Nanobody recognition of an archaeal DtxR-family repressor

The target was an archaeal iron (metal) dependent repressor of the DtxR family: MITEVEGKYIMAIYEAQMNGIVGIGPKKMAEIMNVKRPTAYEVLNKLAGMGYLKKDMGKYTLTEEGMALARRVVRNHRIIETMLYRMGIEADRACTIASRIQVNIEDDVVELICNRLGNPKECPHGRPIPEGVDK

The starting nanobody, numbered sequentially rather than by an antibody scheme, was: QVQLVESGGGLVQAGGSLRLSCVVSGSSIGPNNLGWYRQAPGKQRELVAAINVFGQIKYVDSVKGRFTISKDNAKKTVYLQMNSLKPEDTADYFCNLENFIFRGLDVWGQGTQVTVSS

Modelled complex:
Amino acid sequence: MITEVEGKYIMAIYEAQMNGIVGIGPKKMAEIMNVKRPTAYEVLNKLAGMGYLKKDMGKYTLTEEGMALARRVVRNHRIIETMLYRMGIEADRACTIASRIQVNIEDDVVELICNRLGNPKECPHGRPIPEGVDK
Amino acid sequence: QVQLVESGGGLVQAGGSLRLSCVVSGSSIGPNNLGWYRQAPGKQRELVAAINVFGQIKYVDSVKGRFTISKDNAKKTVYLQMNSLKPEDTADYFCNLENFIFRGLDVWGQGTQVTVSS
């Protein structure tokens, strides 16, 4: 169980890895999240204590469990965003709403939505939708 | 509401320099990927330079060594320093802000014209 804010931290490190960056330190994370460095330290250390991040040479990377969580959060976001977009909500607004829901929706509900959408491969912004948890 | 305003374009002779500025309002720039694009008449818009939230920079090959992208988080400003300008650099130049995760979906400025004369 993670918060909306903690989900953003997990997603940031996930996206860093997709861009070839081997982890994020507290200074860079504070910049990304627009918070003070001690705040970023606190969240990063909490996520590491929960087993989602590993600290290595001052940078935080996703553990195997952290990667699984990140893929789930990103999948939830992009499926919800796609649903809202197809219902007529403008893509940017759909993305904003999806970011509020992505950690607070059950996986089986997301999979039902995905099936009703025809199992899309990309979100409205052209980003890939990660595979579901049973794969 | 996020808005981007470009400035610094104009007419310049080949070999000259210009510095484009893009002022961002309604958001900080630190959590965003930032880019400069250009569009010449009758051509598709193309990436010129981009800087992501991690500080990784990319340039189109035709401008490498001549153009430099930079940013100033305190001033919420993105810059494109354009040196050794050539007539083929003539275009409308657009600033782009892309939300890295949750904020600032694709936002474009209105553009600033750069004309390089022989």
């Amino acid at each position: 169980m993670i918060t909306e804010v903690e989900g953003k931290y997990i997603m940031a490190i996930y996206e860093a890895q997709m861009n070839g960056i081997v982890g994020i330190g507290p200074k860079k994370m504070a910049e990304i999240m627009n918070v003070k460095r001690p705040t970023a330290y606190e969240v990063l250390n909490k996520l590491a204590g929960m087993g989602y991040l590993k600290k290595d040479m001052g940078k935080y990377t996703l553990t195997e469990e952290g990667m699984a969580l990140a893929r789930r959060v990103v999948r939830n976001h992009r499926i919800i965003e796609t649903m809202l977009y197809r219902m007529g909500i403008e893509a940017d607004r759909a993305c904003t709403i999806a970011s509020r829901i992505q950690v607070n929706i059950e996986d089986d509900v997301v999979e039902l939505i995905c099936n009703r959408l025809g199992n899309p491969k990309e979100c409205p912004h052209g980003r890939p939708i990660p595979e579901g948890v049973d794969k | 509401q996020v808005q981007l305003v470009e400035s610094g374009g104009g007419l310049v002779q080949a070999g000259g320099s210009l510095r484009l500025s893009c002022v961002v309002s309604g958001s900080s720039i630190g959590p965003n990927n930032l880019g400069w694009y250009r569009q010449a008449p009758g051509k598709q818009r193309e990436l010129v330079a981009a800087i992501n939230v991690f500080g990784q920079i990319k340039y189109v090959d035709s401008v490498k060594g001549r153009f430099t992208i930079s940013k100033d988080n305190a001033k919420k400003t993105v810059y494109l320093q354009m040196n050794s300008l050539k007539p083929e650099d003539t275009a409308d130049y657009f600033c782009n802000l892309e939300n890295f995760i949750f904020r600032g979906l694709d936002v474009w400025g209105q553009g600033t014209q750069v004309t390089v004369s022989s």

All structures and changes in binding described here were predicted by a computational model, not measured.

1. The first variant changed the nanobody's phenylalanine 54 to tyrosine, glycine 55 to proline and phenylalanine 102 to leucine. It ranked lower than the starting design, which remained the reference. Phe54 in CDR2 had rested against the target's Ala16, Ile21, Ile24 and Ile32, and Phe102 in CDR3 against its Lys8, Met11, Ser99 and Gln102. Gly55 had no stable contact. The variant could not be placed reliably, and no single mutation could be blamed.

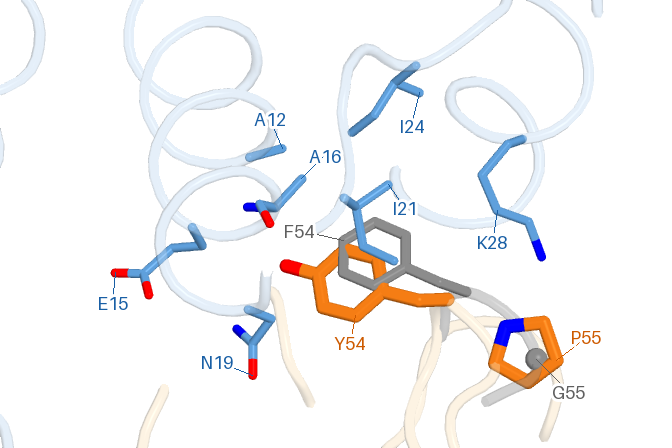
Phenylalanine 54 to tyrosine and glycine 55 to proline near the target's Ala16, Ile21 and Ile24, with old side chains gray, new ones orange and target residues blue. Throughout, dashed lines are the polar contacts of just the one model drawn; a bond that most other predictions lack is treated as absent in the text.

2. Mutating valine 53 to phenylalanine was predicted to impair binding. This CDR2 valine had touched the target's Ile32 and formed a backbone hydrogen bond to its Lys28. The variant's binding geometry was uncertain, but an aromatic ring may have been too bulky for so close an approach to the target's helix.

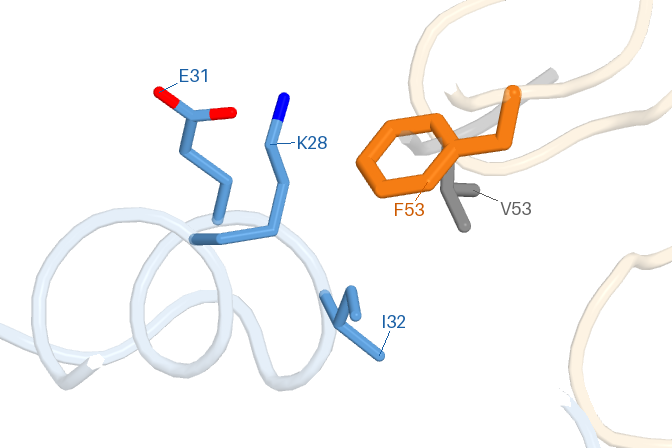
Valine 53 to phenylalanine beside the target's Lys28, Glu31 and Ile32.

3. With valine 53 to proline, the nanobody ranked better, and this variant became the reference. Pro53 kept the backbone hydrogen bond to the target's Lys28 but no longer touched Ile32. In CDR3, Glu98 gained a salt bridge with the target's Arg127, while Phe100 lost contact with its Ala12. Proline is compact and restricts the backbone, so it may have steadied CDR2 in a suitable shape.

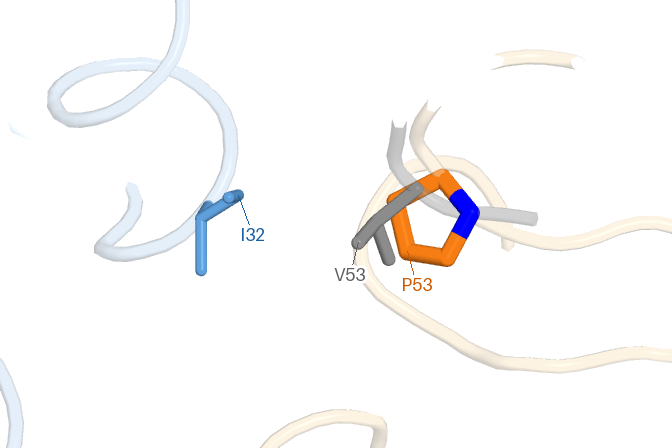
Valine 53 to proline beside the target's Ile32.

4. Arginine 103 to tyrosine, in CDR3, left the ranking essentially unchanged and was not kept. Arg103 had formed a salt bridge with the target's Glu15 and a backbone hydrogen bond to its Arg127, but had also brought a positive charge close to that arginine. Tyrosine retained only the packing against Arg127. Relief from repulsion may have offset the lost bonds.

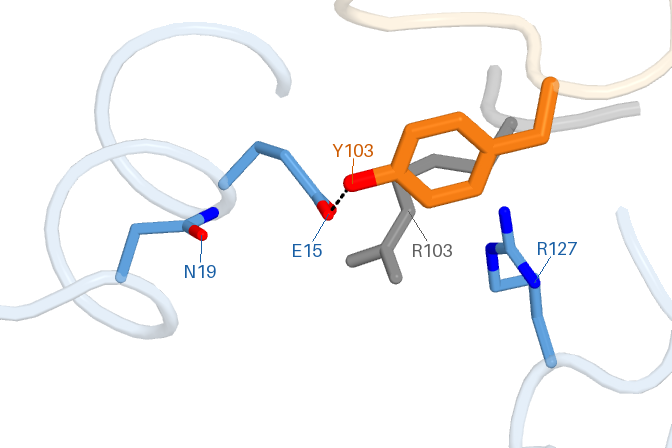
Arginine 103 to tyrosine near the target's Glu15, Asn19 and Arg127.

5. A variant carrying glutamine 56 to isoleucine ranked worse than the reference. Gln56 in CDR2 had hydrogen-bonded to the backbone of the target's Asn19 while lying against its Ile21. No dependable model of the new complex emerged, although the inability of an isoleucine side chain to form that bond offered a likely reason.

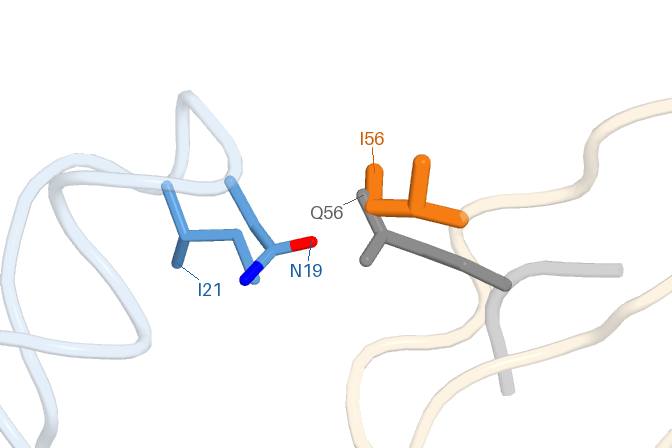
Glutamine 56 to isoleucine beside the target's Asn19 and Ile21.

6. Together, phenylalanine 54 to glutamate, phenylalanine 100 to isoleucine and leucine 105 to lysine were predicted to impair binding severely. In the reference, Phe54 covered a largely nonpolar patch on the target, Phe100 lay against its Glu15, and Leu105 grazed its Asp92, Cys95 and Thr96. The variant found no well-defined position. Burying a carboxylate among isoleucines would plausibly be costly, but that mutation was not tested alone.

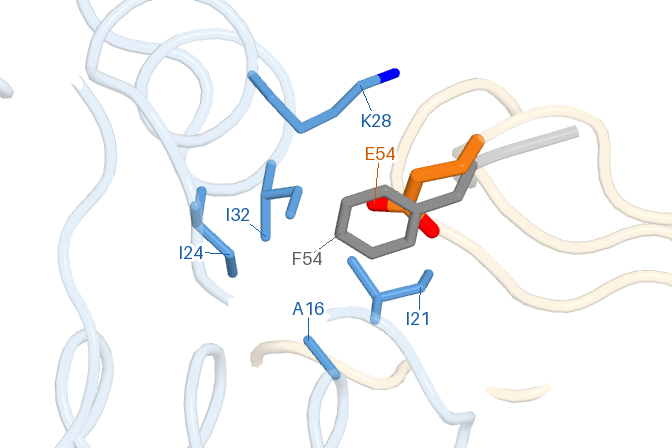
Phenylalanine 54 to glutamate, overlaid on the earlier design's pose, among the target's Ala16, Ile21, Ile24, Lys28 and Ile32.

7. The next variant combined phenylalanine 54 to aspartate, phenylalanine 102 to isoleucine and leucine 105 to valine. It ranked far lower. Its placement was unresolved, leaving the fate of Phe102's contacts with the target's Lys8, Met11, His77 and Ser99 unknown. An acid again faced the nonpolar patch from position 54, a suggestive parallel, though either CDR3 mutation could have contributed.

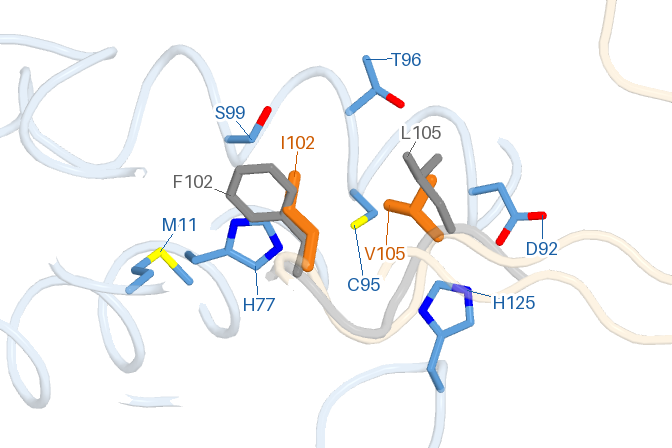
Phenylalanine 102 to isoleucine and leucine 105 to valine, overlaid on the earlier design's pose, near the target's Met11, His77, Cys95 and Thr96.

8. Changing glutamine 56 to arginine gave a much worse ranking. The model could not settle on a complex to replace the one in which glutamine engaged the target's Asn19 and Ile21. Arginine can donate hydrogen bonds, but its extra length and positive charge probably suited this small site poorly.

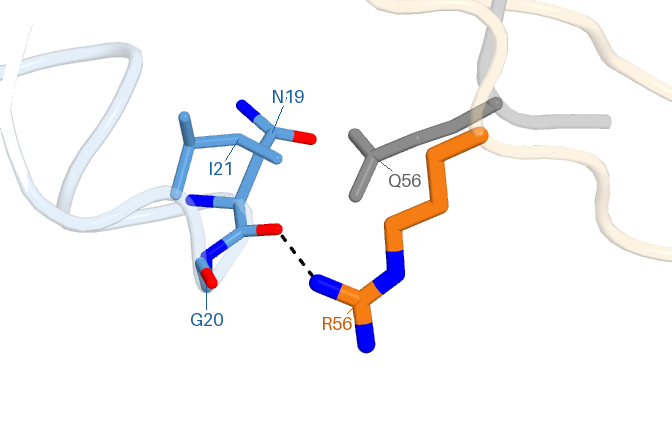
Glutamine 56 to arginine near the target's Asn19, Gly20 and Ile21.

9. Glycine 104 to tryptophan, in CDR3, ranked about level with the reference and was set aside. The new ring packed against the target's Cys95, but glycine's backbone hydrogen bond to His125 disappeared, as did the salt bridge from the nanobody's Glu98 to Arg127. Added surface contact apparently just balanced the polar losses.

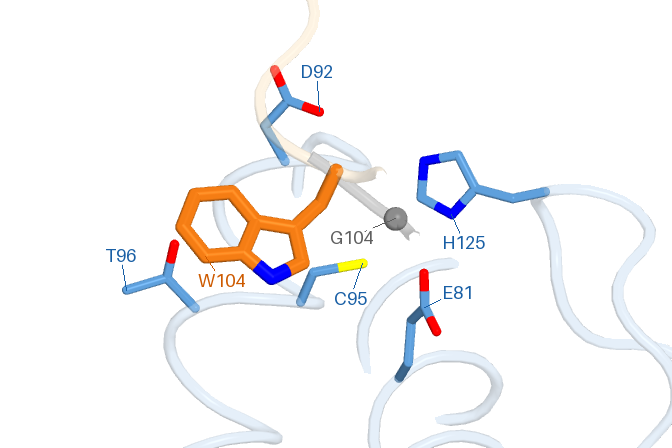
Glycine 104 to tryptophan near the target's Asp92, Cys95, Thr96 and His125.

10. Mutating phenylalanine 102 to aspartate was predicted to improve binding, and the reference now carried both Pro53 and Asp102. Aspartate gave up the ring's contacts with the target's Lys8, Met11, His77 and Ser99 and touched Cys95 instead. The nanobody's Phe100 gained a backbone hydrogen bond to Arg127, and its Arg103 bonded to the backbone of His125, although Glu98 lost its salt bridge. The smaller, polar residue may have let CDR3 settle more favorably.

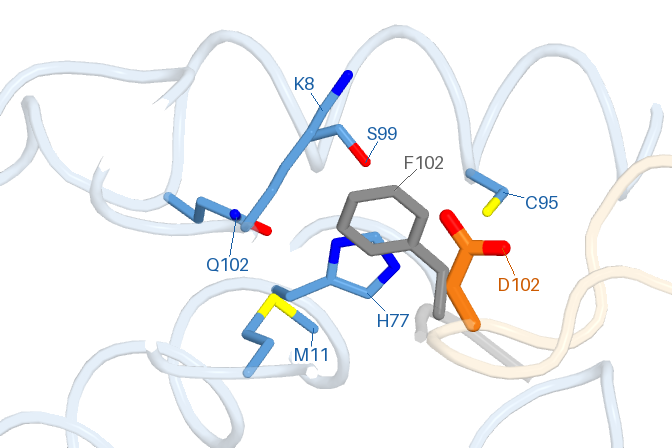
Phenylalanine 102 to aspartate among the target's Lys8, Met11, His77, Cys95 and Ser99.

11. On this new reference, glutamine 56 to isoleucine ranked far worse. Isoleucine still touched the target's Ile21, but the hydrogen bond to the Asn19 backbone was gone. The nanobody's Asp106 also came close to the like-charged Asp92 of the target. Nonpolar contact alone seemed insufficient at position 56.

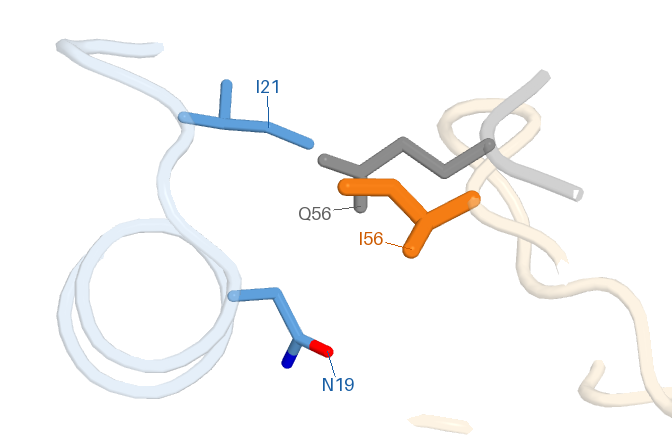
Glutamine 56 to isoleucine next to the target's Asn19 and Ile21.

12. Three CDR3 mutations came together: glutamate 98 to arginine, arginine 103 to tyrosine and aspartate 106 to asparagine. The variant ranked higher, and all three were carried forward. Glu98 had lacked a steady partner, whereas Arg98 formed a salt bridge with the target's Asp92. Asn106 hydrogen-bonded to that same aspartate, which Asp106 had only brushed. Tyr103 lost arginine's hydrogen bond but packed against Cys95, His125 and Arg127 without charge repulsion. The nanobody's Asp102 also gained a salt bridge with Lys8, while Phe100 lost its bond to Arg127. Better charge matching was a plausible explanation, though the credit could not be divided.

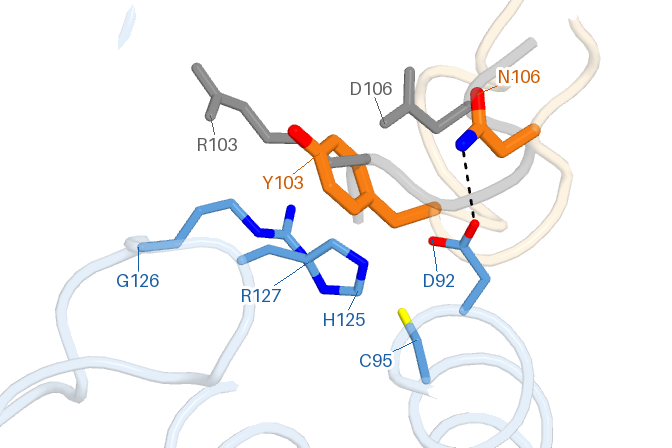
Arginine 103 to tyrosine and aspartate 106 to asparagine near the target's Asp92, Cys95, His125 and Arg127.

13. Proline 31 to glutamine, glutamine 56 to isoleucine and isoleucine 57 to threonine jointly lowered the ranking sharply. In CDR1, Gln31 kept proline's contact with the target's Ile32 and also reached Asn34. Ile56 lay against Asn19 and Ile21 without a hydrogen bond, residue 57 still had no stable target contact, and Asp102 lost its salt bridge to Lys8. Earlier variants made Ile56 the likeliest cause, leaving the effect of Gln31 unknown.

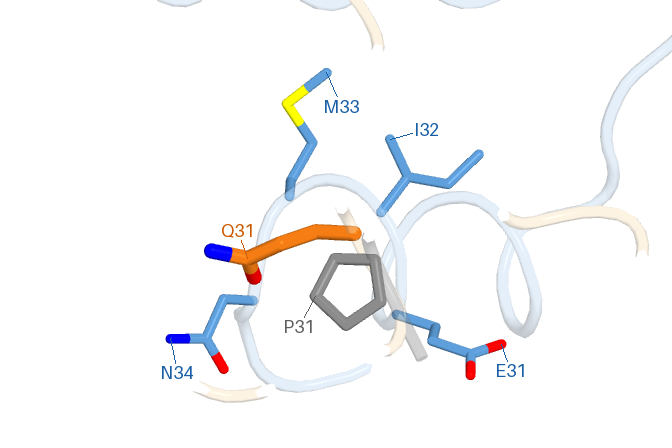
Proline 31 to glutamine near the target's Glu31, Ile32, Met33 and Asn34.

14. Shortening isoleucine 101 to valine in CDR3 was predicted to impair binding. Valine kept contact with the target's Lys8 and Ala12 and picked up Met11, but no longer reached Ile32 or Met33. The nanobody's Arg98 lost its salt bridge to Asp92 and approached the like-charged Arg127, while Tyr103 traded Cys95 and His125 for a hydrogen bond to Glu15. Isoleucine's extra carbon seemed to help hold the whole loop in place.

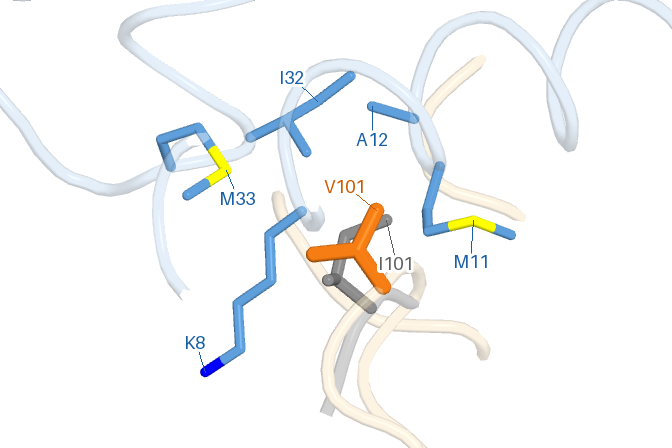
Isoleucine 101 to valine among the target's Lys8, Met11, Ala12, Ile32 and Met33.

15. Made alone, isoleucine 57 to threonine ranked lower. Neither residue touched the target consistently, so direct contacts did not explain the result. The nanobody's Ile101 gained contact with Met11 and its Asp102 lost the salt bridge to Lys8, hinting at an indirect shift.

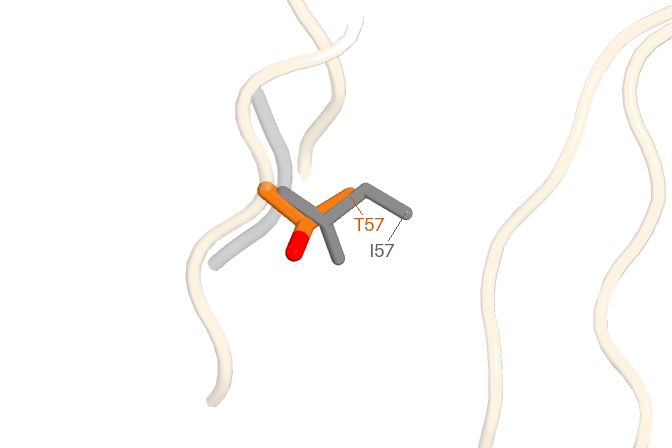
Isoleucine 57 to threonine, with no target residue close enough to be drawn.

16. Glutamine 56 to isoleucine, now the only mutation on the current reference, was predicted to impair binding greatly. Isoleucine packed against the target's Asn19 and Ile21, but both the hydrogen bond to Asn19 and the salt bridge between Asp102 and the target's Lys8 were absent. New contacts from the nanobody's Pro31 to Glu31 and Ile101 to Met11 did not compensate. This mutation could by itself have accounted for the large drop in variant 13.

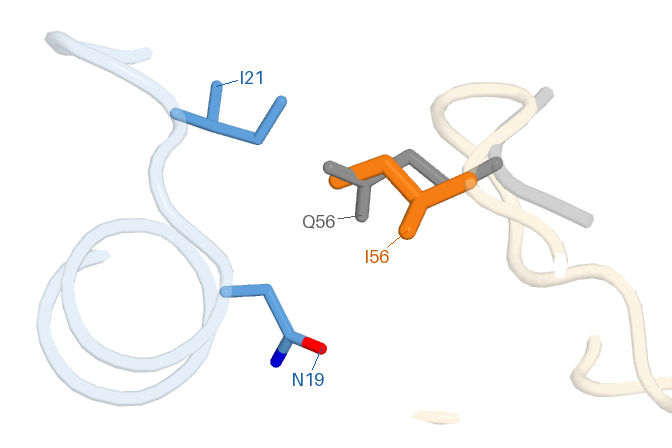
Glutamine 56 to isoleucine against the target's Asn19 and Ile21.

17. The variant with glutamine 56 to asparagine ranked far below the reference. The shorter amide kept the hydrogen bond to the target's Asn19 backbone but lost the packing on Ile21, and the nanobody's Tyr103 lost contact with His125. Taken with the isoleucine and arginine variants, this suggested that the site needed a neutral amide with exactly glutamine's reach.

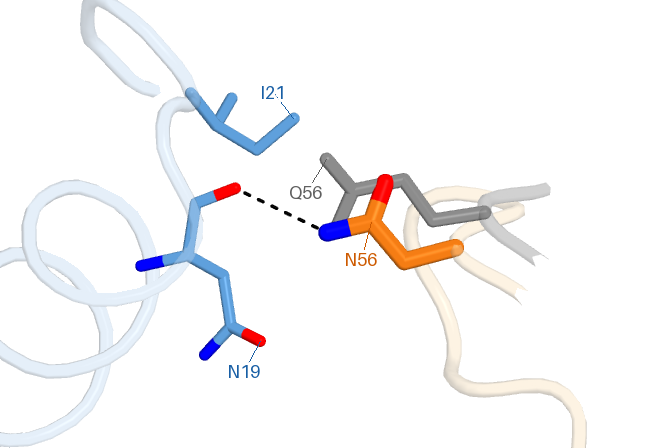
Glutamine 56 to asparagine beside the target's Asn19 and Ile21.

18. Replacing glycine 104 with isoleucine gave a far worse ranking. Glycine had only skimmed the target's Asp92, Cys95 and Thr96. Isoleucine packed on Thr96, but the nanobody's Arg98 lost its salt bridge to Asp92. Since tryptophan had been tolerated on an earlier reference, size alone was an unlikely explanation. Branching near the backbone, or the altered CDR3 around it, may have mattered.

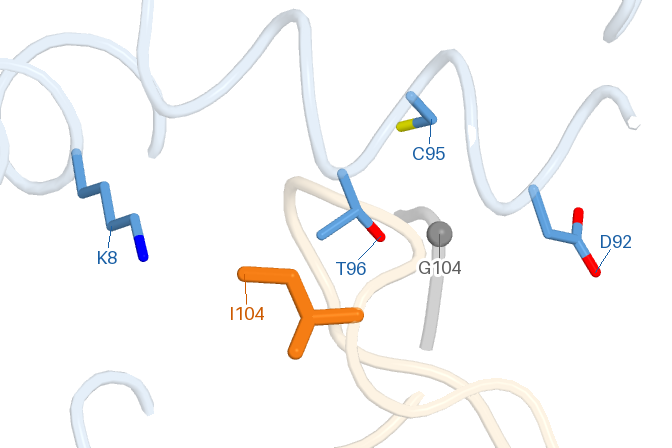
Glycine 104 to isoleucine near the target's Lys8, Asp92, Cys95 and Thr96.

The best design overall was variant 12, which carried Pro53, Arg98, Asp102, Tyr103 and Asn106. It ranked far better than the starting nanobody, and its interface was predicted with confidence. Its sequence was: QVQLVESGGGLVQAGGSLRLSCVVSGSSIGPNNLGWYRQAPGKQRELVAAINPFGQIKYVDSVKGRFTISKDNAKKTVYLQMNSLKPEDTADYFCNLRNFIDYGLNVWGQGTQVTVSS

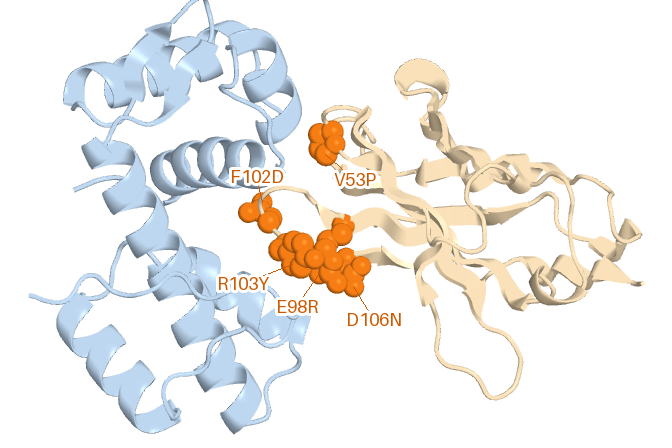
The whole final complex, with the target pale blue, the nanobody pale orange and side chains that differ from the start as orange spheres.

The predictions favored a binder that covered the target's nonpolar patches and matched the charges around them. In CDR2, this meant a compact proline at 53 with its backbone bonded to the target's Lys28, and glutamine at 56 to reach both the Asn19 backbone and Ile21. Phe54 covered the target's Ala16, Ile21, Ile24 and Ile32, although it was never varied alone. The nanobody's Pro31, Phe100 and Ile101 also converged on Ile32, with the full length of isoleucine preferred at 101. Elsewhere in CDR3, the favored combination was an acid at 102 for the target's Lys8, a positive charge at 98 and a neutral amide at 106 for its Asp92, and an uncharged aromatic ring at 103 against its His125 and Arg127.

The predictions disfavored phenylalanine at 53, every replacement tried at 56, threonine at 57, valine at 101 and isoleucine at 104. They also argued, less directly, against acids at 54 and against placing like charges beside the target's Asp92 or Arg127.